The target, DOPA 4,5-dioxygenase from Dimargaritaceae: MASATIFPSPIAAYDIHVYFDHTNVDQTQIAQQFHAHIAKTFPNLRLFGLCRGPVGPHVTGMFQGIIGTPEEFGAVVPWLTLNRRGLSILLHPHTGDDVADHSIYAIWIGDQMPINLDVLRRLRH

The starting design, a 63-residue minibinder: MDEKLKKILEELLEMDPETGFEGFQEVHEIYNENGKLSESIKEIFSEYFVKFDRRYVESKFQQ

The binder meets the target mainly through its second and third helices. The site includes a loop stretch from Arg46 to His58, strand residues such as Asp15, Gln64, Ile66 and His94, and a helix bearing Leu120 and Leu123. Every structure and binding outcome here is computed, not measured. Each mutant is built on the current lead, initially the starting design, and compared with it.

## Mutant 1: Y56Q

Binder Tyr56, in helix 3, hydrogen-bonds to target Arg46 and rests against it, Phe48 and Ile66. The Y56Q variant is predicted to engage the target about as strongly as the current lead. Glutamine still reaches these residues and adds a backbone hydrogen bond with Arg46, which may offset losing the ring. Tyr56 stays.

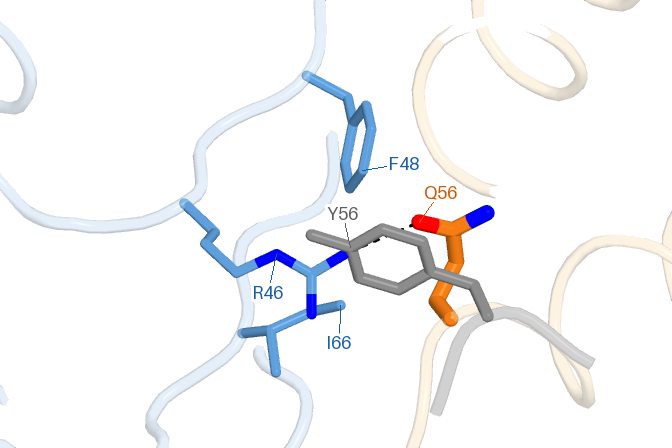
Y56Q beside target Arg46, Phe48 and Ile66, with the old side chain gray, the new one orange and target residues blue. Here and below, any dashes link polar atoms that lie close in one sampled model; the description keeps to bonds found in a majority of the models.

## Mutant 2: F21Y and F61M

Binder Phe21, in helix 2, touches target Phe48, while Phe61, in the terminal loop, covers target Ala12, Ala13, Ile66 and Gly68. In the model, F21Y with F61M renders the binder less sticky. Tyr21 gains a hydrogen bond to target Gln64, but Met61 reaches only Ala12. That lost coverage is a plausible cause, though neither mutation is tested alone. Both are dropped.

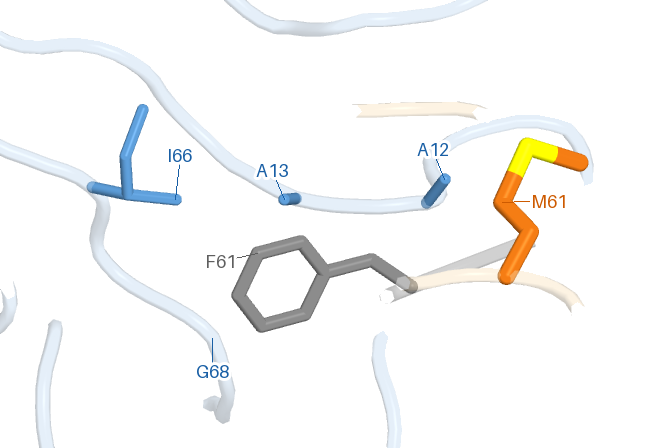
F61M beside target Ala12, Ala13, Ile66 and Gly68.

## Mutant 3: Q25L and F45T

Binder Gln25, in helix 2, lies against target Phe48, and Phe45, in helix 3, grazes target Val55. Swapping in Q25L and F45T is predicted to give a stronger binder. Both positions keep their partners, and binder His28 gains a hydrogen bond to the backbone of target Pro54. Leucine may suit the nonpolar Phe48 ring better, but the credit belongs to the pair. This mutant becomes the current lead.

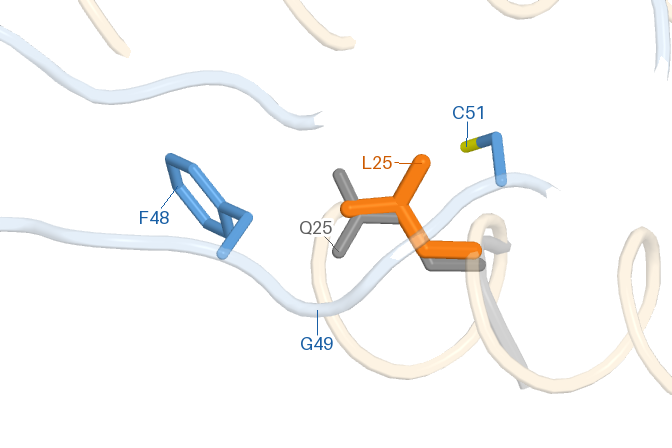
Q25L beside target Phe48, Gly49 and Cys51.

## Mutant 4: D53K and F61Y

Binder Asp53, in helix 3, hydrogen-bonds to target Gln64 and sits near target Asp15. Binder Phe61 covers the patch around target Ala12 and Ile66. The variant with D53K and F61Y is predicted to engage the target far more strongly than the current lead. Lys53 keeps the hydrogen bond and forms a salt bridge with Asp15, while Tyr61 covers the same patch as before. Turning charge repulsion into attraction is the likely explanation, though the mutations arrive together. Both are carried forward.

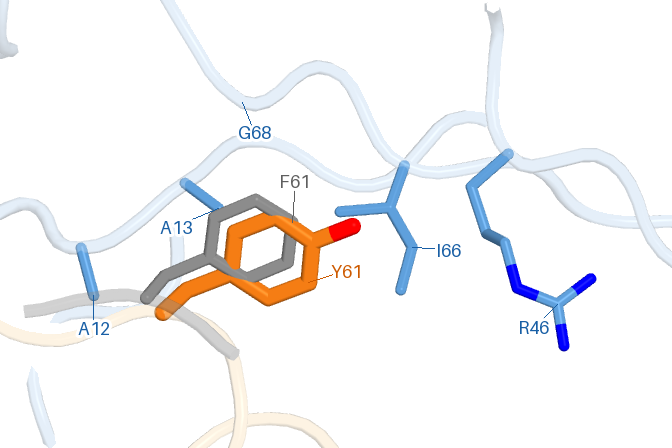
F61Y beside target Ala12, Ala13, Arg46, Ile66 and Gly68.

## Mutant 5: N32V

Binder Asn32, in helix 2, hydrogen-bonds to the backbone of target Arg52. As modelled, N32V makes the binder stickier. Valine rests against Arg52, binder His28 and Leu37 now meet target Gly53, and binder Lys42 meets target Pro54. A snugger fit along this loop seems to outweigh the lost hydrogen bond. Val32 joins the current lead.

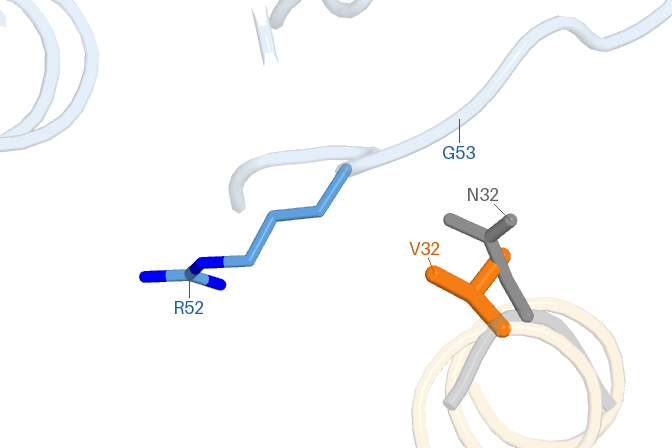
N32V beside target Arg52 and Gly53.

## Mutant 6: Q63F

Gln63, the binder's last residue, only brushes target Ala12. Swapping in Q63F is expected to leave an about equally good binder. The ring lies against target Ala12, His94, Thr95 and Gly96, but contacts made by a possibly mobile chain end may be worth little. Gln63 stays.

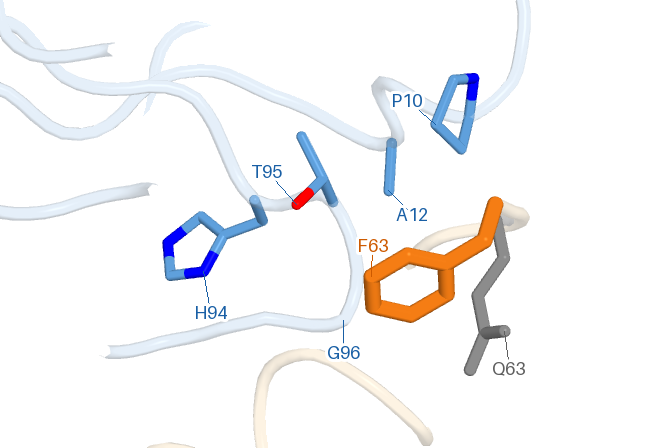
Q63F beside target Ala12, His94, Thr95 and Gly96.

## Mutant 7: V50W

Binder Val50, in helix 3, nestles against target Val119, Leu120 and Leu123. The V50W variant is predicted to engage the target less strongly than the current lead. Tryptophan keeps the leucines, reaches target His102 and hydrogen-bonds to target Asp98. However, it leaves Val119, and binder Glu47 loses its salt bridge to target Arg122. The bulky ring probably disturbs the fit against this helix, and Val50 stays.

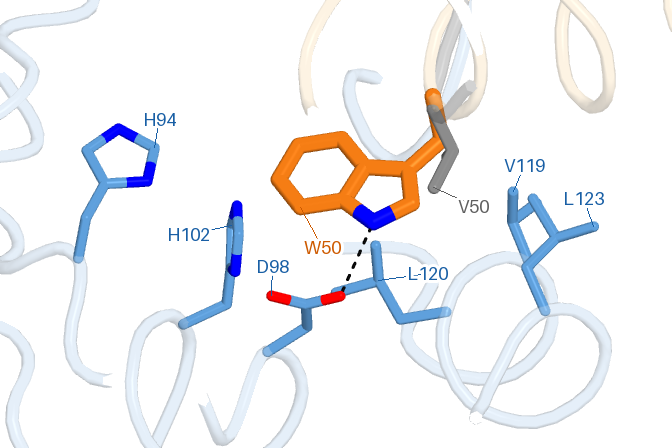
V50W beside target Asp98, His102, Val119, Leu120 and Leu123.

## Mutant 8: F21Q and F49I

Binder Phe21 touches target Phe48 and Gln64. Binder Phe49, in helix 3, sits among target Val55, Gly56, Pro57, His58, Met62 and Gln64. In the prediction, F21Q with F49I renders the binder far less sticky. The mutant cannot be placed reliably on the target, so its contacts are unknown. Removing both rings plausibly strips out the nonpolar core of the interface. Neither mutation is kept.

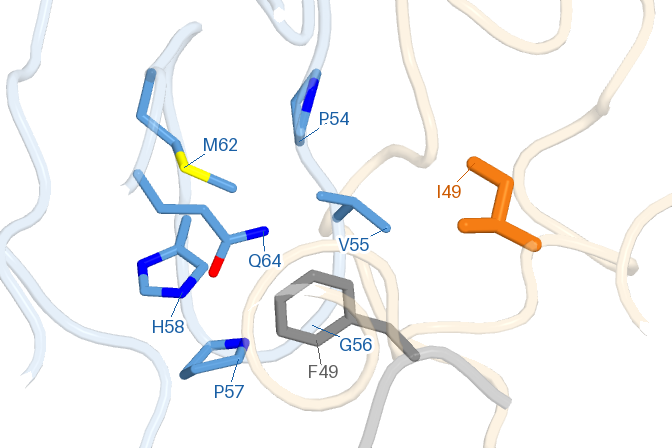
F49I, overlaid on the earlier design's pose, beside target Pro54 through His58, Met62 and Gln64.

## Mutant 9: F21R and V57T

Binder Phe21 lies against target Phe48 and Gln64, and Val57, in helix 3, against target His94. Introducing F21R and V57T is predicted to leave a weaker binder. Arg21 hydrogen-bonds to Gln64 but gives up Phe48, whereas Thr57 still touches His94. The lost aromatic contact is the likelier cause, although binder Lys53 also changes hydrogen-bond partners and threonine may contribute. The current lead stands.

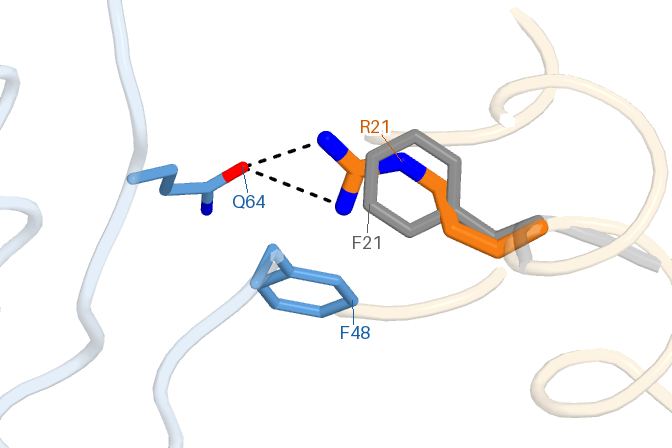
F21R beside target Phe48 and Gln64.

## Mutant 10: F49L and Q62R

Binder Phe49 spans target Val55 through His58, Met62 and Gln64, while Gln62, in the terminal loop, skims target Ala12. The variant with F49L and Q62R is computed to engage the target less strongly than the current lead. Arg62 settles against Ala12, but Leu49 retains only Val55. This suggests that a nonpolar side chain here also needs the reach of a ring, although the pair is not separated. Both are dropped.

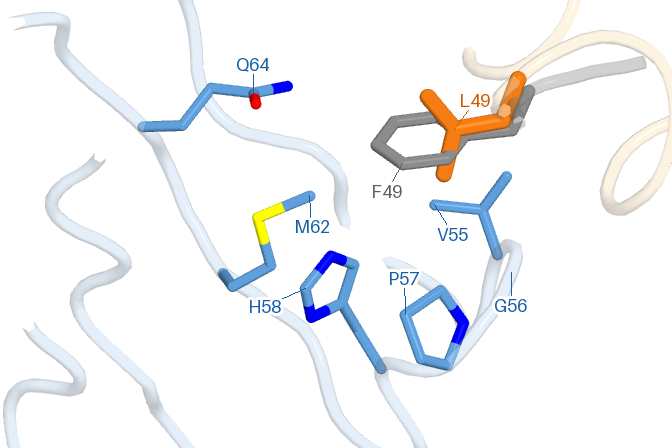
F49L beside target Val55 through His58, Met62 and Gln64.

## Mutant 11: K53D and E58K

Binder Lys53 pairs with target Asp15 and hydrogen-bonds to target Gln64. Binder Glu58, further along helix 3, has no lasting contact. In the model, K53D with E58K makes the binder less sticky. Asp53 keeps the hydrogen bond but again puts a negative charge beside Asp15. Since Lys58 also finds no partner, that repulsion is the probable cause. Neither mutation is kept.

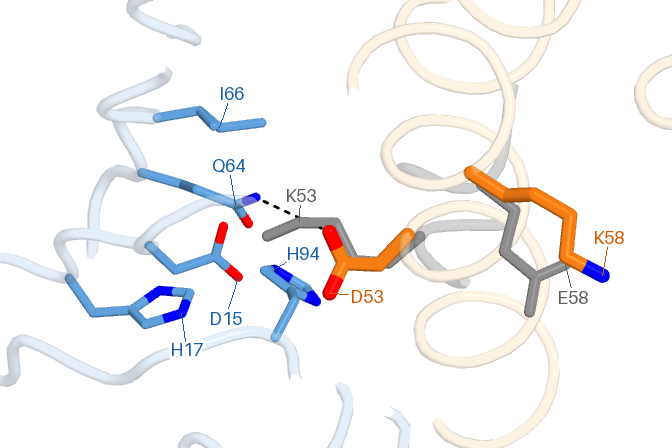
K53D and E58K, with target Asp15, His17, Gln64, Ile66 and His94.

## Mutant 12: K53R and Q63L

Binder Lys53 links target Asp15 and Gln64, and Gln63 lightly touches target Ala12. Swapping in K53R and Q63L is expected to weaken binding. Arg53 keeps the salt bridge but hydrogen-bonds to target His94 instead of Gln64, while Leu63 meets target Ala12, His94 and Thr95. Because Q63F makes little difference, a poorer fit of the larger arginine is a reasonable but unproven explanation. The current lead is unchanged.

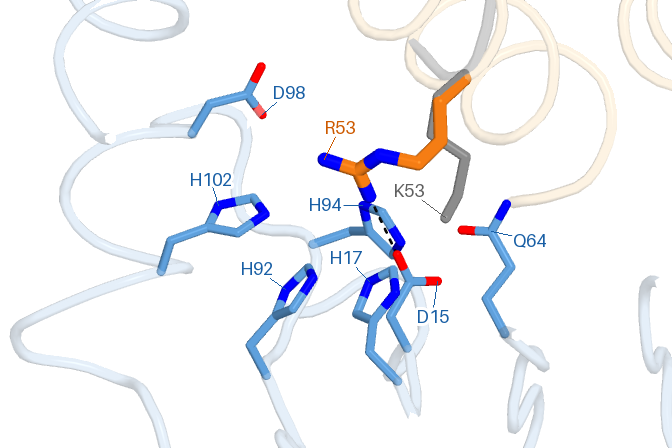
K53R beside target Asp15, His17, Gln64, His92 and His94.

## Mutant 13: L25N and H28L

In helix 2, binder Leu25 touches target Phe48, while His28 touches target Gly53 and Val55 and hydrogen-bonds to the Pro54 backbone. The variant with L25N and H28L is predicted to engage the target far less strongly than the current lead. Asn25 hardly reaches Phe48, Leu28 keeps only Val55, and binder Glu29 lets go of target Cys51 and Arg52. The helix appears to lose its grip on the loop, through either mutation or both. Both are discarded.

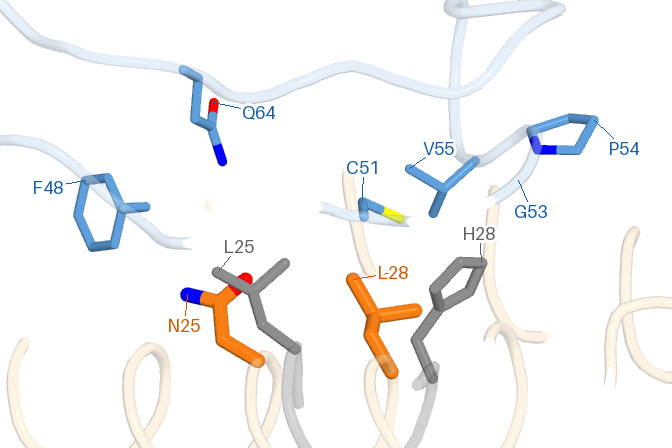
H28L and L25N beside target Phe48, Cys51, Gly53, Pro54 and Val55.

## Mutant 14: Y61F

Binder Tyr61 covers target Ala12, Ala13, Ile66 and Gly68. As modelled, Y61F leaves the binder about as sticky as before. Phenylalanine covers the same residues, so the hydroxyl seems dispensable. This reversal also points to D53K as the source of the large gain in mutant 4. Tyr61 stays.

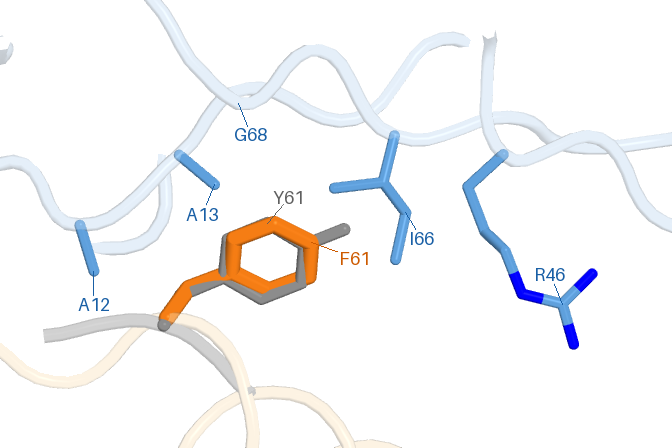
Y61F beside target Ala12, Ala13, Arg46, Ile66 and Gly68.

## Mutant 15: E18Q and Q63I

Binder Glu18, in helix 2, forms a salt bridge with target Arg46, and Gln63 grazes target Ala12. Introducing E18Q and Q63I is predicted to leave a far weaker binder. No trustworthy arrangement of the complex emerges, so contacts cannot explain the result. Losing the charge opposite Arg46 is a plausible cause, but isoleucine may share the blame. Neither mutation is kept.

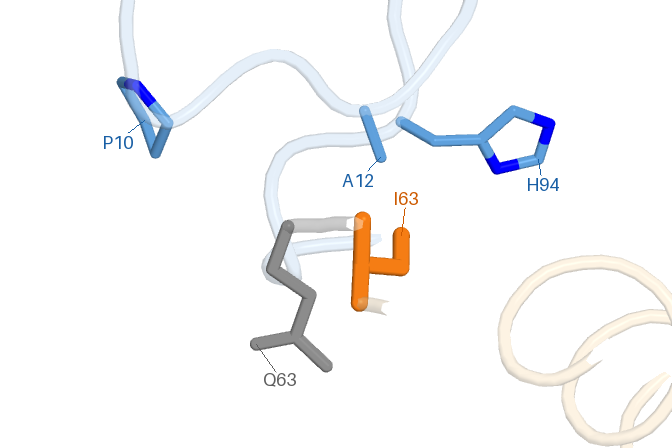
Q63I, overlaid on the earlier design's pose, beside target Pro10, Ala12 and His94.

## Mutant 16: K51L

Binder Lys51, in helix 3, makes no consistent contact with the target. The K51L variant is predicted to engage the target about as strongly as the current lead. Leucine only brushes target Leu123, probably burying too little surface to matter. Lys51 stays.

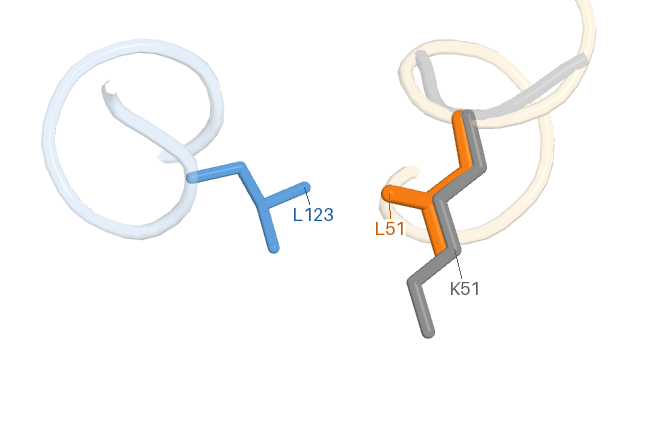
K51L beside target Leu123.

## Mutant 17: D16E and E26K

Binder Asp16, in a loop, and Glu26, in helix 2, both lack a regular partner on the target. In the model, D16E with E26K renders the binder neither appreciably more nor less sticky. The new side chains find no partners either, which likely explains why even a charge reversal is tolerated. Neither is adopted.

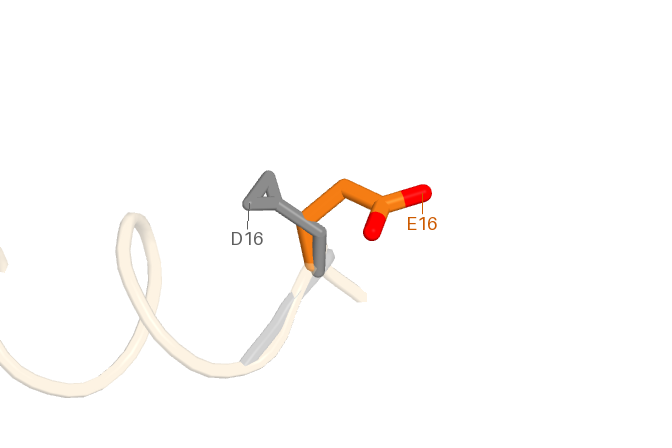
D16E, with no target residue near enough to be drawn.

## What this target wants

The best design overall is mutant 5, which carries Q25L, N32V, F45T, D53K and F61Y and is predicted to bind far more strongly than the starting design.

Its sequence: MDEKLKKILEELLEMDPETGFEGFLEVHEIYVENGKLSESIKEITSEYFVKFKRRYVESKYQQ

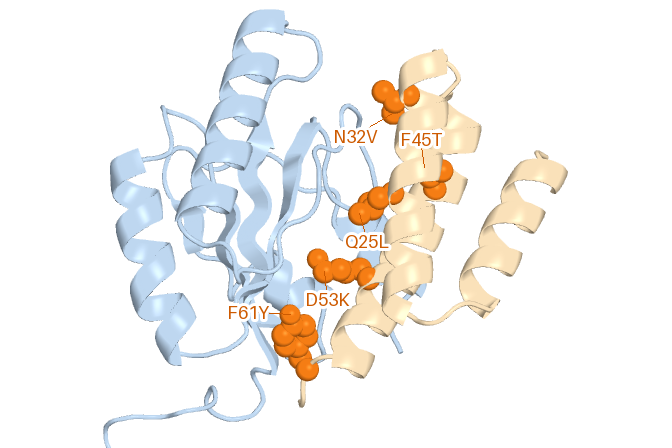
The whole final complex, with the target pale blue, the binder pale orange and side chains that differ from the start as orange spheres.

On binder helix 3, the predictions favor lysine at 53, where it can pair with target Asp15 and still hydrogen-bond to Gln64. They favor phenylalanine at 49, against target Val55 through His58 and Met62, and a compact nonpolar residue such as valine at 50, against target Val119, Leu120 and Leu123. Position 56 accepts tyrosine or glutamine, both of which hydrogen-bond to target Arg46.

On helix 2, they favor Phe21 and Leu25 against target Phe48, His28 and Val32 along the target loop from Arg52 to Val55, and an acidic residue at 18 facing target Arg46. In the terminal loop, either phenylalanine or tyrosine at 61 covers the patch around target Ile66. Many of these preferences come from paired mutations, so they are less certain than those at 32 and 50.

The predictions argue against an acid at binder position 53, and possibly arginine there too. They also disfavor tryptophan at 50, smaller aliphatic residues at 49 and polar replacements at 21 or 25. Adding a ring at the chain end or altering residues that lack target contacts brings no predicted gain.